Biochemist: Which surface does the binder cover? Our target is an acyl carrier protein from Bacteroidota: MSQTDIYYRIRRILSFNFNVEDHGNLYTASLNNQLGLSPMELNLLLYHIEQSFNIKLKDGLETEVSSLNQLVSYVSHEVNRKNLN

The starting minibinder is: ELSRFIRRFRELAARPPSEEVIEALEKLEKDVLATIDPEKLERYERKGYELLKKSLEAEKEKIKEALQ

Predicted structure:
Amino acid sequence: MSQTDIYYRIRRILSFNFNVEDHGNLYTASLNNQLGLSPMELNLLLYHIEQSFNIKLKDGLETEVSSLNQLVSYVSHEVNRKNLN
Amino acid sequence: ELSRFIRRFRELAARPPSEEVIEALEKLEKDVLATIDPEKLERYERKGYELLKKSLEAEKEKIKEALQ
């Protein structure tokens, strides 16, 4: 699964579950400052990602990820690790 | 459920301070506690729930201070 596919799937989660605007290029957007996600919403975003991609993200990721492109990279790494197994 | 409660909290937190907002936050807190079983939450879901509980208490205190 490509990083582009992962990015747009996360964009759909953001739009559907968090009312984040679904237009423009948000790839480098700060999850808090630009997308407006509170800490509690960031944790729910990670929950929805785990369910959507059927993966388990590392514990504590909510304190390490700050931008959408960082999040895409973490998800891509875990999706690719799962596919190699 | 939890996403709906968090959205409601954000709506209330955006309002001007008032006794009505405090009462609405107290009702929201009761609904959260009555509806959500924290033992059934996934790991990240549970973290969001704990943050919501802390935010509810902090927001009520913030509004009470603003009304003094």

Structural biologist: It covers a largely helical face, where the target's Met40, Leu44, Leu46 and Tyr47 offer nonpolar surface, bordered by acidic Glu41, Glu50, Asp59 and Glu62. The binder approaches with its first and third helices. Every structure and binding change we discuss is computed, not observed.

Biochemist: How would you characterise the impact of the binder mutations Y44N/G48I on the bound state?

Structural biologist: It is predicted to be greatly destabilised, with no reliable pose. Binder Tyr44 originally lies against the target's Asn43, Leu46, Tyr47, Glu50 and Glu62. Asparagine probably cannot fill that space, while isoleucine may crowd the interface.

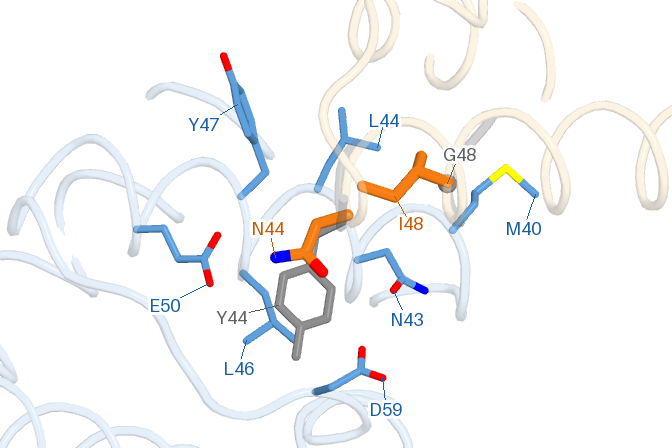
Y44N/G48I overlaid on the earlier pose near target Met40, Leu46 and Tyr47, with old side chains gray, new ones orange and target residues blue. Dashes in these pictures mark polar contacts in a single prediction; a bond that most other predictions lack is treated as absent in the text.

Biochemist: My colleague thinks Y44F/E45Q/G48A binds more poorly than the starting design. Is that true?

Structural biologist: No, predicted binding is stronger, and this becomes the current lead. Binder Phe44 gives up tyrosine's backbone hydrogen bonds but keeps most of its packing and reaches target Leu57. Binder Ala48 rests on target Met40 and Leu44, which glycine only grazed, and Gln45 stays against target Tyr47. Better nonpolar fit may explain it, though no mutation is isolated.

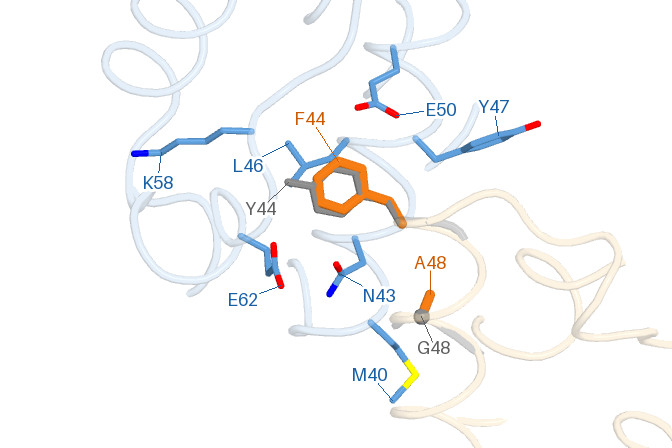
Y44F/G48A beside target Met40, Leu46 and Tyr47.

Biochemist: What happens to binding in the F44T/L52V variant?

Structural biologist: It likely falls sharply, and no convincing complex emerges. Both side chains shrink and branch near the backbone, which could leave target Leu46, Tyr47 and Met40 poorly covered.

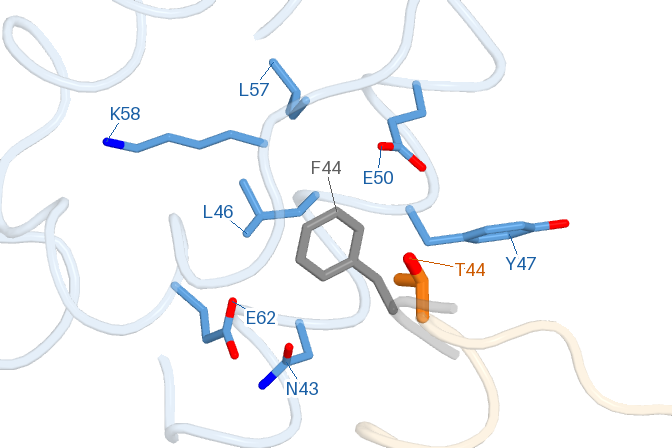
F44T overlaid on the earlier pose near target Leu46, Tyr47 and Leu57.

Biochemist: How does E42Q/R43A affect the bound state?

Structural biologist: It is essentially unaltered in the prediction, so the lead stays. Alanine loses binder Arg43's salt bridge to target Glu50 and its hydrogen bond to the backbone of target Leu57. Binder Gln42 adds a hydrogen bond to target Gln51. Either these offset each other or the arginine contributes little.

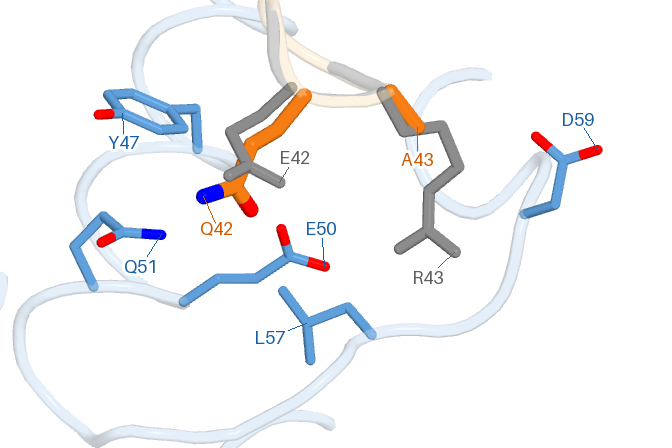
E42Q/R43A with target Glu50, Gln51 and Leu57.

Biochemist: Is my colleague right that F44Y/A48V/S55N binds more poorly than the current lead?

Structural biologist: Yes, far more poorly, by prediction. Binder Tyr44 hydrogen-bonds to the backbone of target Lys58 but loses target Leu57. Binder Val48 trades target Met40 for Asn43, while Asn55 meets that methionine. Binder Arg10 also loses its hydrogen bond to target Gly36, so the added bulk may shift the binder.

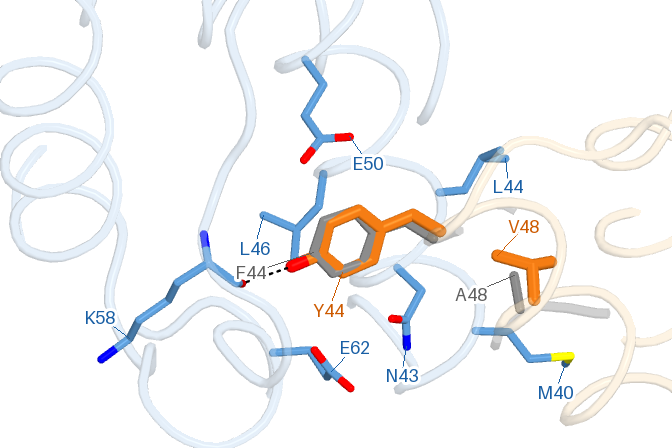
F44Y/A48V near target Met40, Asn43 and Lys58.

Biochemist: What happens to binding with L2Y/R7L/R43I?

Structural biologist: It likely drops steeply, leaving no dependable pose. The substitutions remove side chains that bond to the target, binder Arg7 to the Asn17 backbone and Arg43 to Glu50, and put a large ring near target Leu44. I cannot separate their effects.

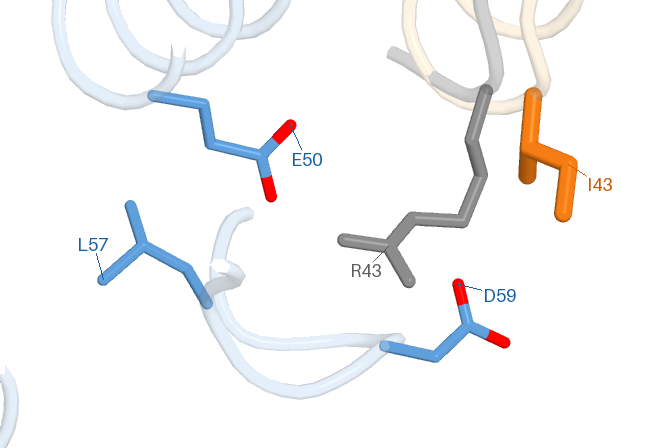
R43I overlaid on the earlier pose beside target Glu50, Leu57 and Asp59.

Biochemist: How would you describe the bound state with S3G/E42Q/L52A?

Structural biologist: Destabilised, in the model. Binder Gln42 again bonds to target Gln51, and position 3 still just brushes target Leu44. But Ala52 hardly reaches target Met40, and binder Phe9 and Ala48 lose it too. Uncovering that methionine is a plausible cost, as is glycine's weak helix propensity.

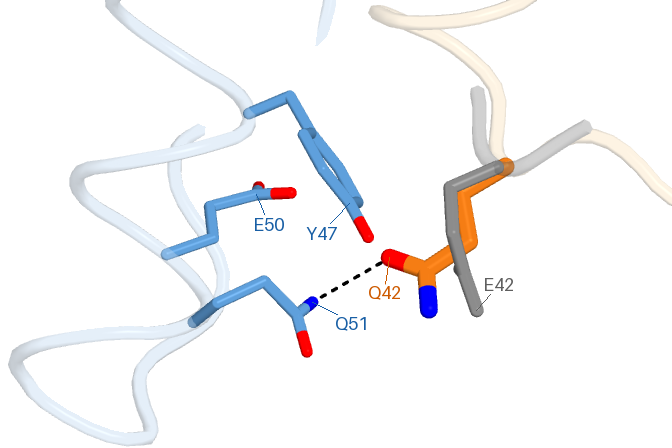
E42Q with target Tyr47, Glu50 and Gln51.

Biochemist: My colleague expects L2F/R43G/A48E to bind more poorly than the lead. Do you agree?

Structural biologist: Yes, predicted binding is much weaker, and the binder finds no settled placement. Glutamate puts a charge where binder Ala48 met nonpolar target Met40 and Leu44. Glycine may also loosen the third helix, and the part played by binder Phe2 is unclear.

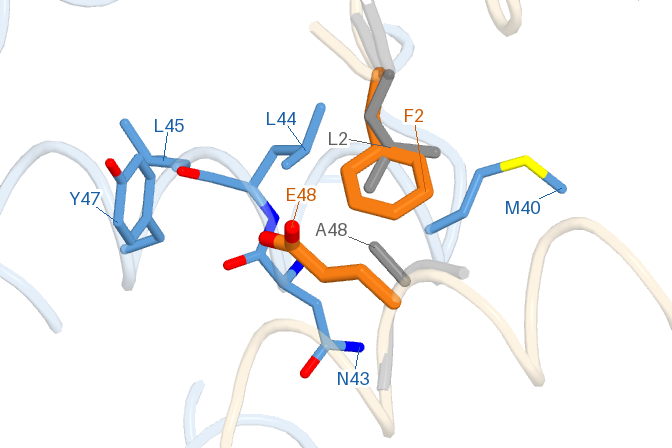
L2F/A48E overlaid on the earlier pose near target Met40, Leu44 and Tyr47.

Biochemist: Where does binding go with K47H/L52I?

Structural biologist: It likely goes down. Binder Lys47 forms salt bridges with target Asp59 and Glu62. Histidine, shorter and mostly neutral, loses these despite hydrogen-bonding to target Asn43. Binder Ile52 still touches target Met40, so the lost charge pairing is the more visible suspect.

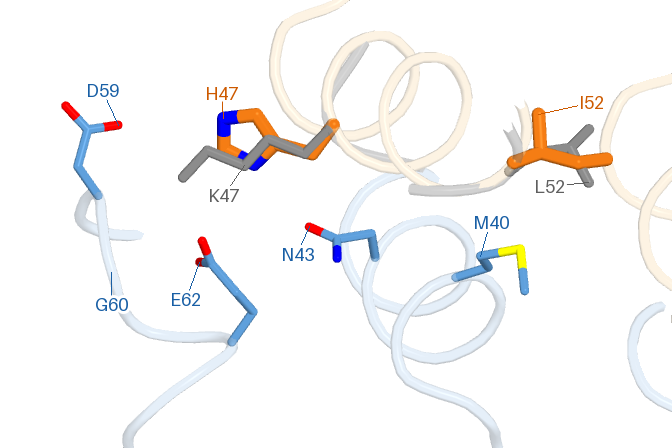
K47H/L52I with target Met40, Asn43, Asp59 and Glu62.

Biochemist: What does R43Q/F44M do to the bound state?

Structural biologist: The prediction is severe destabilisation, without a trustworthy pose. Glutamine cannot form a salt bridge with target Glu50, but alanine was tolerated there alongside E42Q. I therefore suspect that flexible methionine substitutes poorly for the flat ring against target Leu46 and Tyr47.

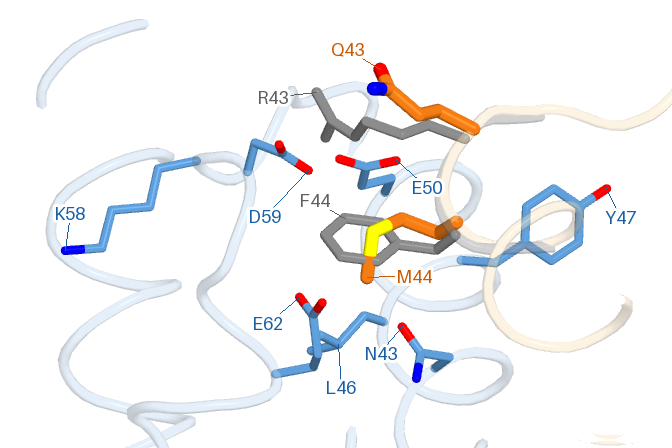
R43Q/F44M overlaid on the earlier pose near target Leu46, Tyr47 and Glu50.

Biochemist: Is it true, as my colleague thinks, that S3T/R7M binds more poorly than the lead?

Structural biologist: No, it is predicted to bind more strongly and becomes the current lead. Where serine only skimmed target Leu44, binder Thr3 packs against it and hydrogen-bonds to target His48. Binder Met7 swaps arginine's bond to the target Asn17 backbone for nonpolar contact with Phe18. Binder Arg10 gains a hydrogen bond to that phenylalanine's backbone. Together, these seem to seat the first helix better.

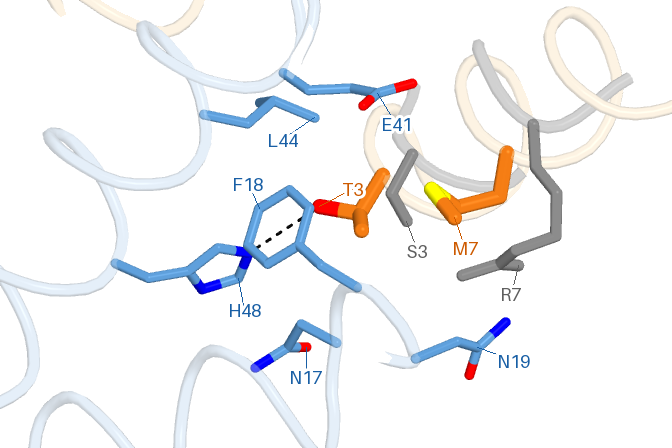
S3T/R7M beside target Asn17, Phe18, Leu44 and His48.

Biochemist: What happens to binding in the M7Q/R10F variant?

Structural biologist: It likely declines. Binder Gln7 loses the packing against target Phe18. Binder Phe10 lies against target Ser38, Met40 and Glu41, but cannot reproduce arginine's salt bridge to Glu41 or its hydrogen bonds to the target backbone. Binder Thr3 also lets go of target His48. The new packing apparently cannot repay those losses.

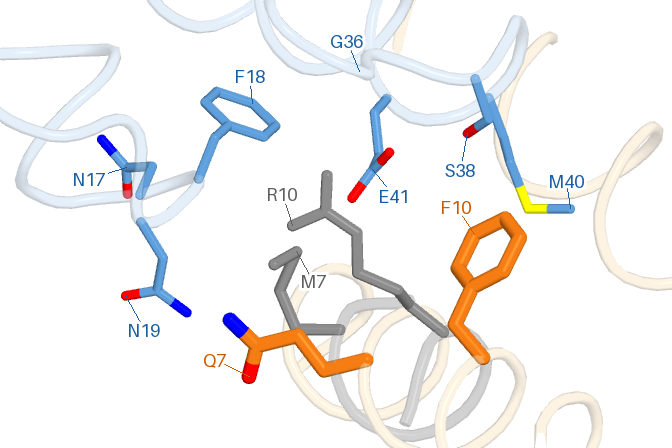
M7Q/R10F near target Phe18, Gly36, Met40 and Glu41.

Biochemist: How would you characterise the impact of R43F/F44G on the bound state?

Structural biologist: It is strongly destabilised in the model, with no clear docking position. Glycine removes the ring that covers target Leu46 and Tyr47. A phenylalanine one position earlier probably cannot stand in, since that site faces acidic target Glu50 and Asp59.

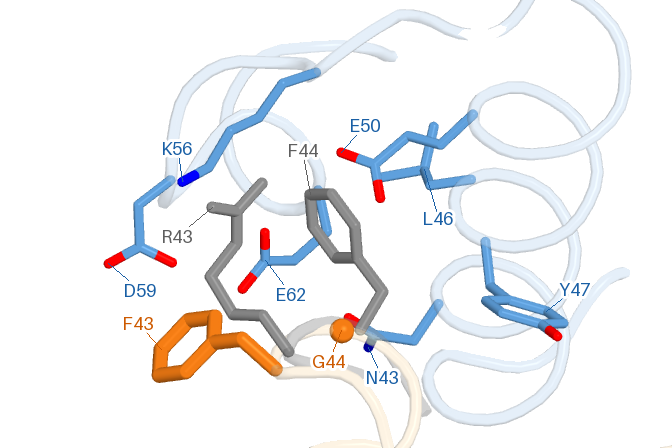
R43F/F44G overlaid on the earlier pose near target Tyr47, Glu50 and Asp59.

Biochemist: My colleague suspects Q45V/L52F binds more poorly than the lead. Your opinion?

Structural biologist: Your colleague is right: predicted binding is far weaker. Binder Val45 keeps target Tyr47 and adds Leu44, while Phe52 retains target Met40. However, the first helix loses contacts with target Phe18, Met40 and Leu44, and binder Glu42 nears the like charge of target Glu50. The mutations may tilt the binder.

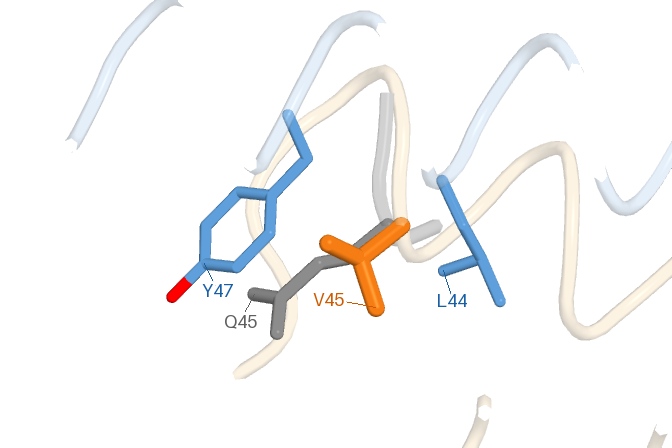
Q45V with target Leu44 and Tyr47.

Biochemist: What becomes of binding with R10L/F44W?

Structural biologist: It likely plummets, and no credible pose remains. Leucine cannot make binder Arg10's salt bridge to target Glu41 or its backbone hydrogen bonds. Tryptophan may be too large for the site beside target Leu46 and Tyr47.

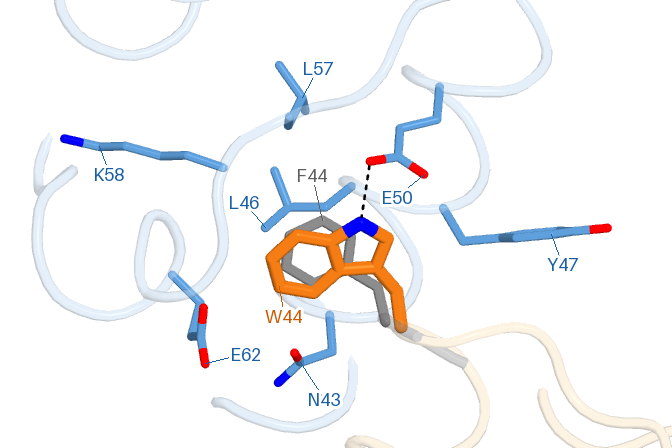
F44W among target Asn43, Leu46, Tyr47 and Leu57.

Biochemist: How does the bound state respond to T3I/K47R/S55E?

Structural biologist: It is predicted to be heavily destabilised. Binder Ile3 gains target Phe18 but cannot hydrogen-bond to His48. Binder Arg47 keeps the salt bridges yet loses lysine's packing on target Asn43 and Glu62, and Glu55 brings charge against target Met40. Binder Arg10 also loses the target Phe18 backbone. Several costs may be adding up.

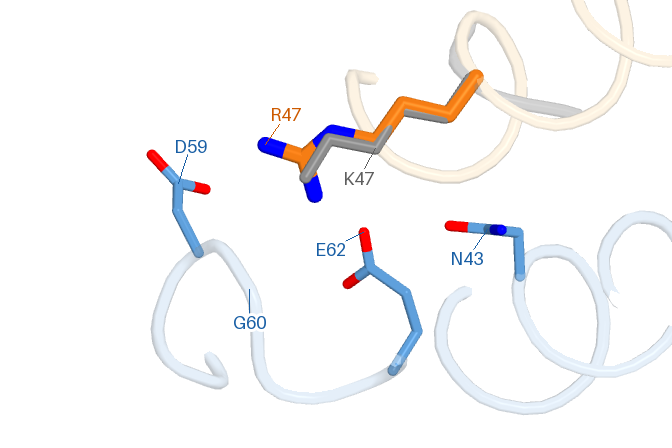
K47R beside target Asn43, Asp59 and Glu62.

Biochemist: Does F9Y/L51V bind more poorly than the lead, as my colleague believes?

Structural biologist: Yes, much more poorly in the prediction. Binder Tyr9 and Val51 both retain target Met40, but the shorter valine no longer reaches target Pro39. That change hardly explains so large a loss by itself.

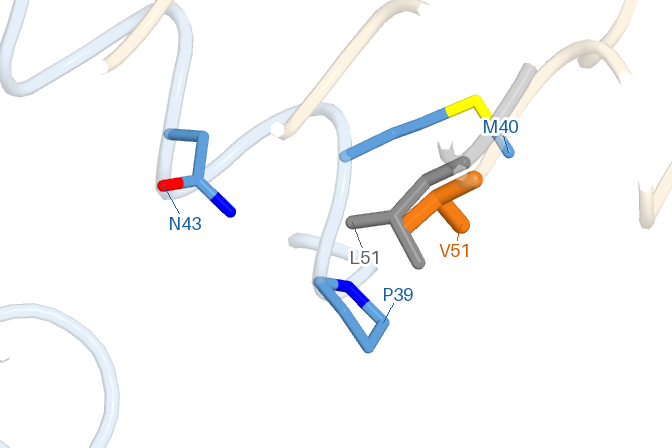
L51V with target Pro39, Met40 and Asn43.

Biochemist: What happens to binding in the I6A/S55A variant?

Structural biologist: It likely goes up, making this the current lead. Binder Ala6 keeps target Met40 but loses Leu44, and Ala55 makes no lasting contact. Binder Thr3 moves from target Leu44 to Phe18, while Phe9 and Ala48 leave target Met40. The contacts do not explain the gain, though alanine's preference for helices might contribute.

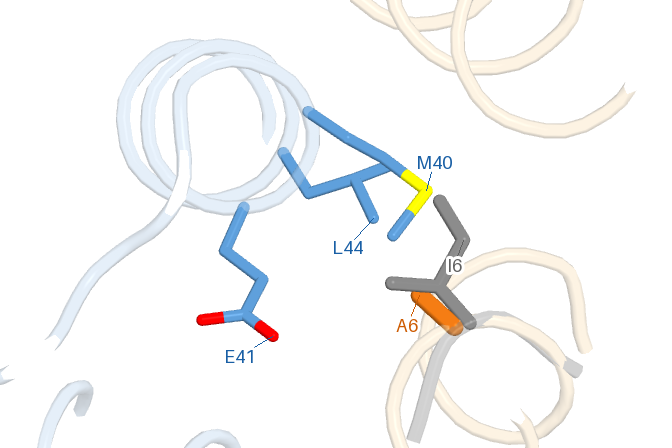
I6A near target Met40, Glu41 and Leu44.

Biochemist: How would you characterise the impact of T3F/A6E on the bound state?

Structural biologist: It is greatly destabilised in the model. Binder Phe3 lies against target Asn17 and Phe18 but loses the hydrogen bond to His48, and binder Met7 loses its contact with Phe18. Binder Glu6 sits close to target Glu41, where like charges probably repel.

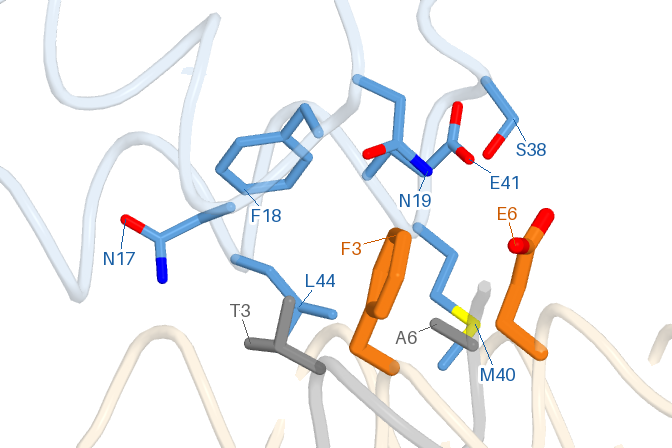
T3F/A6E beside target Asn17, Phe18, Met40 and Glu41.

Biochemist: Which design is best overall?

Structural biologist: The one carrying S3T/I6A/R7M/Y44F/E45Q/G48A/S55A. It has a confidently modelled interface and is predicted to bind far better than the start. Its sequence is: ELTRFAMRFRELAARPPSEEVIEALEKLEKDVLATIDPEKLERFQRKAYELLKKALEAEKEKIKEALQ

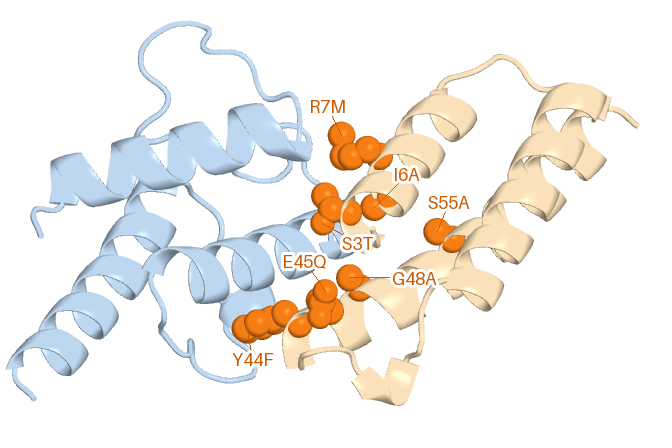
The whole final complex, with the target pale blue, the binder pale orange and side chains that differ from the start as orange spheres.

Biochemist: So what does this target want from a binder?

Structural biologist: The predictions favor a close nonpolar fit with polar contacts around its edge. On the binder's third helix, that means Phe44 against target Leu46, Tyr47 and Leu57, a small Ala48 over target Leu44, and Leu51 and Leu52 covering target Pro39 and Met40. Binder Lys47 pairs with target Asp59 and Glu62, whereas Arg43 appears more negotiable.

On the first helix, they favor Thr3 for its hydrogen bond to target His48, a small uncharged Ala6, Met7 against target Phe18, and Arg10 for target Glu41 and the nearby backbone.

They argue against a nonaromatic or oversized residue at binder position 44, bulk or charge at 48, replacing the leucines at 51 and 52, and an acid at 6. Because every variant combines mutations, each of these preferences remains an inference.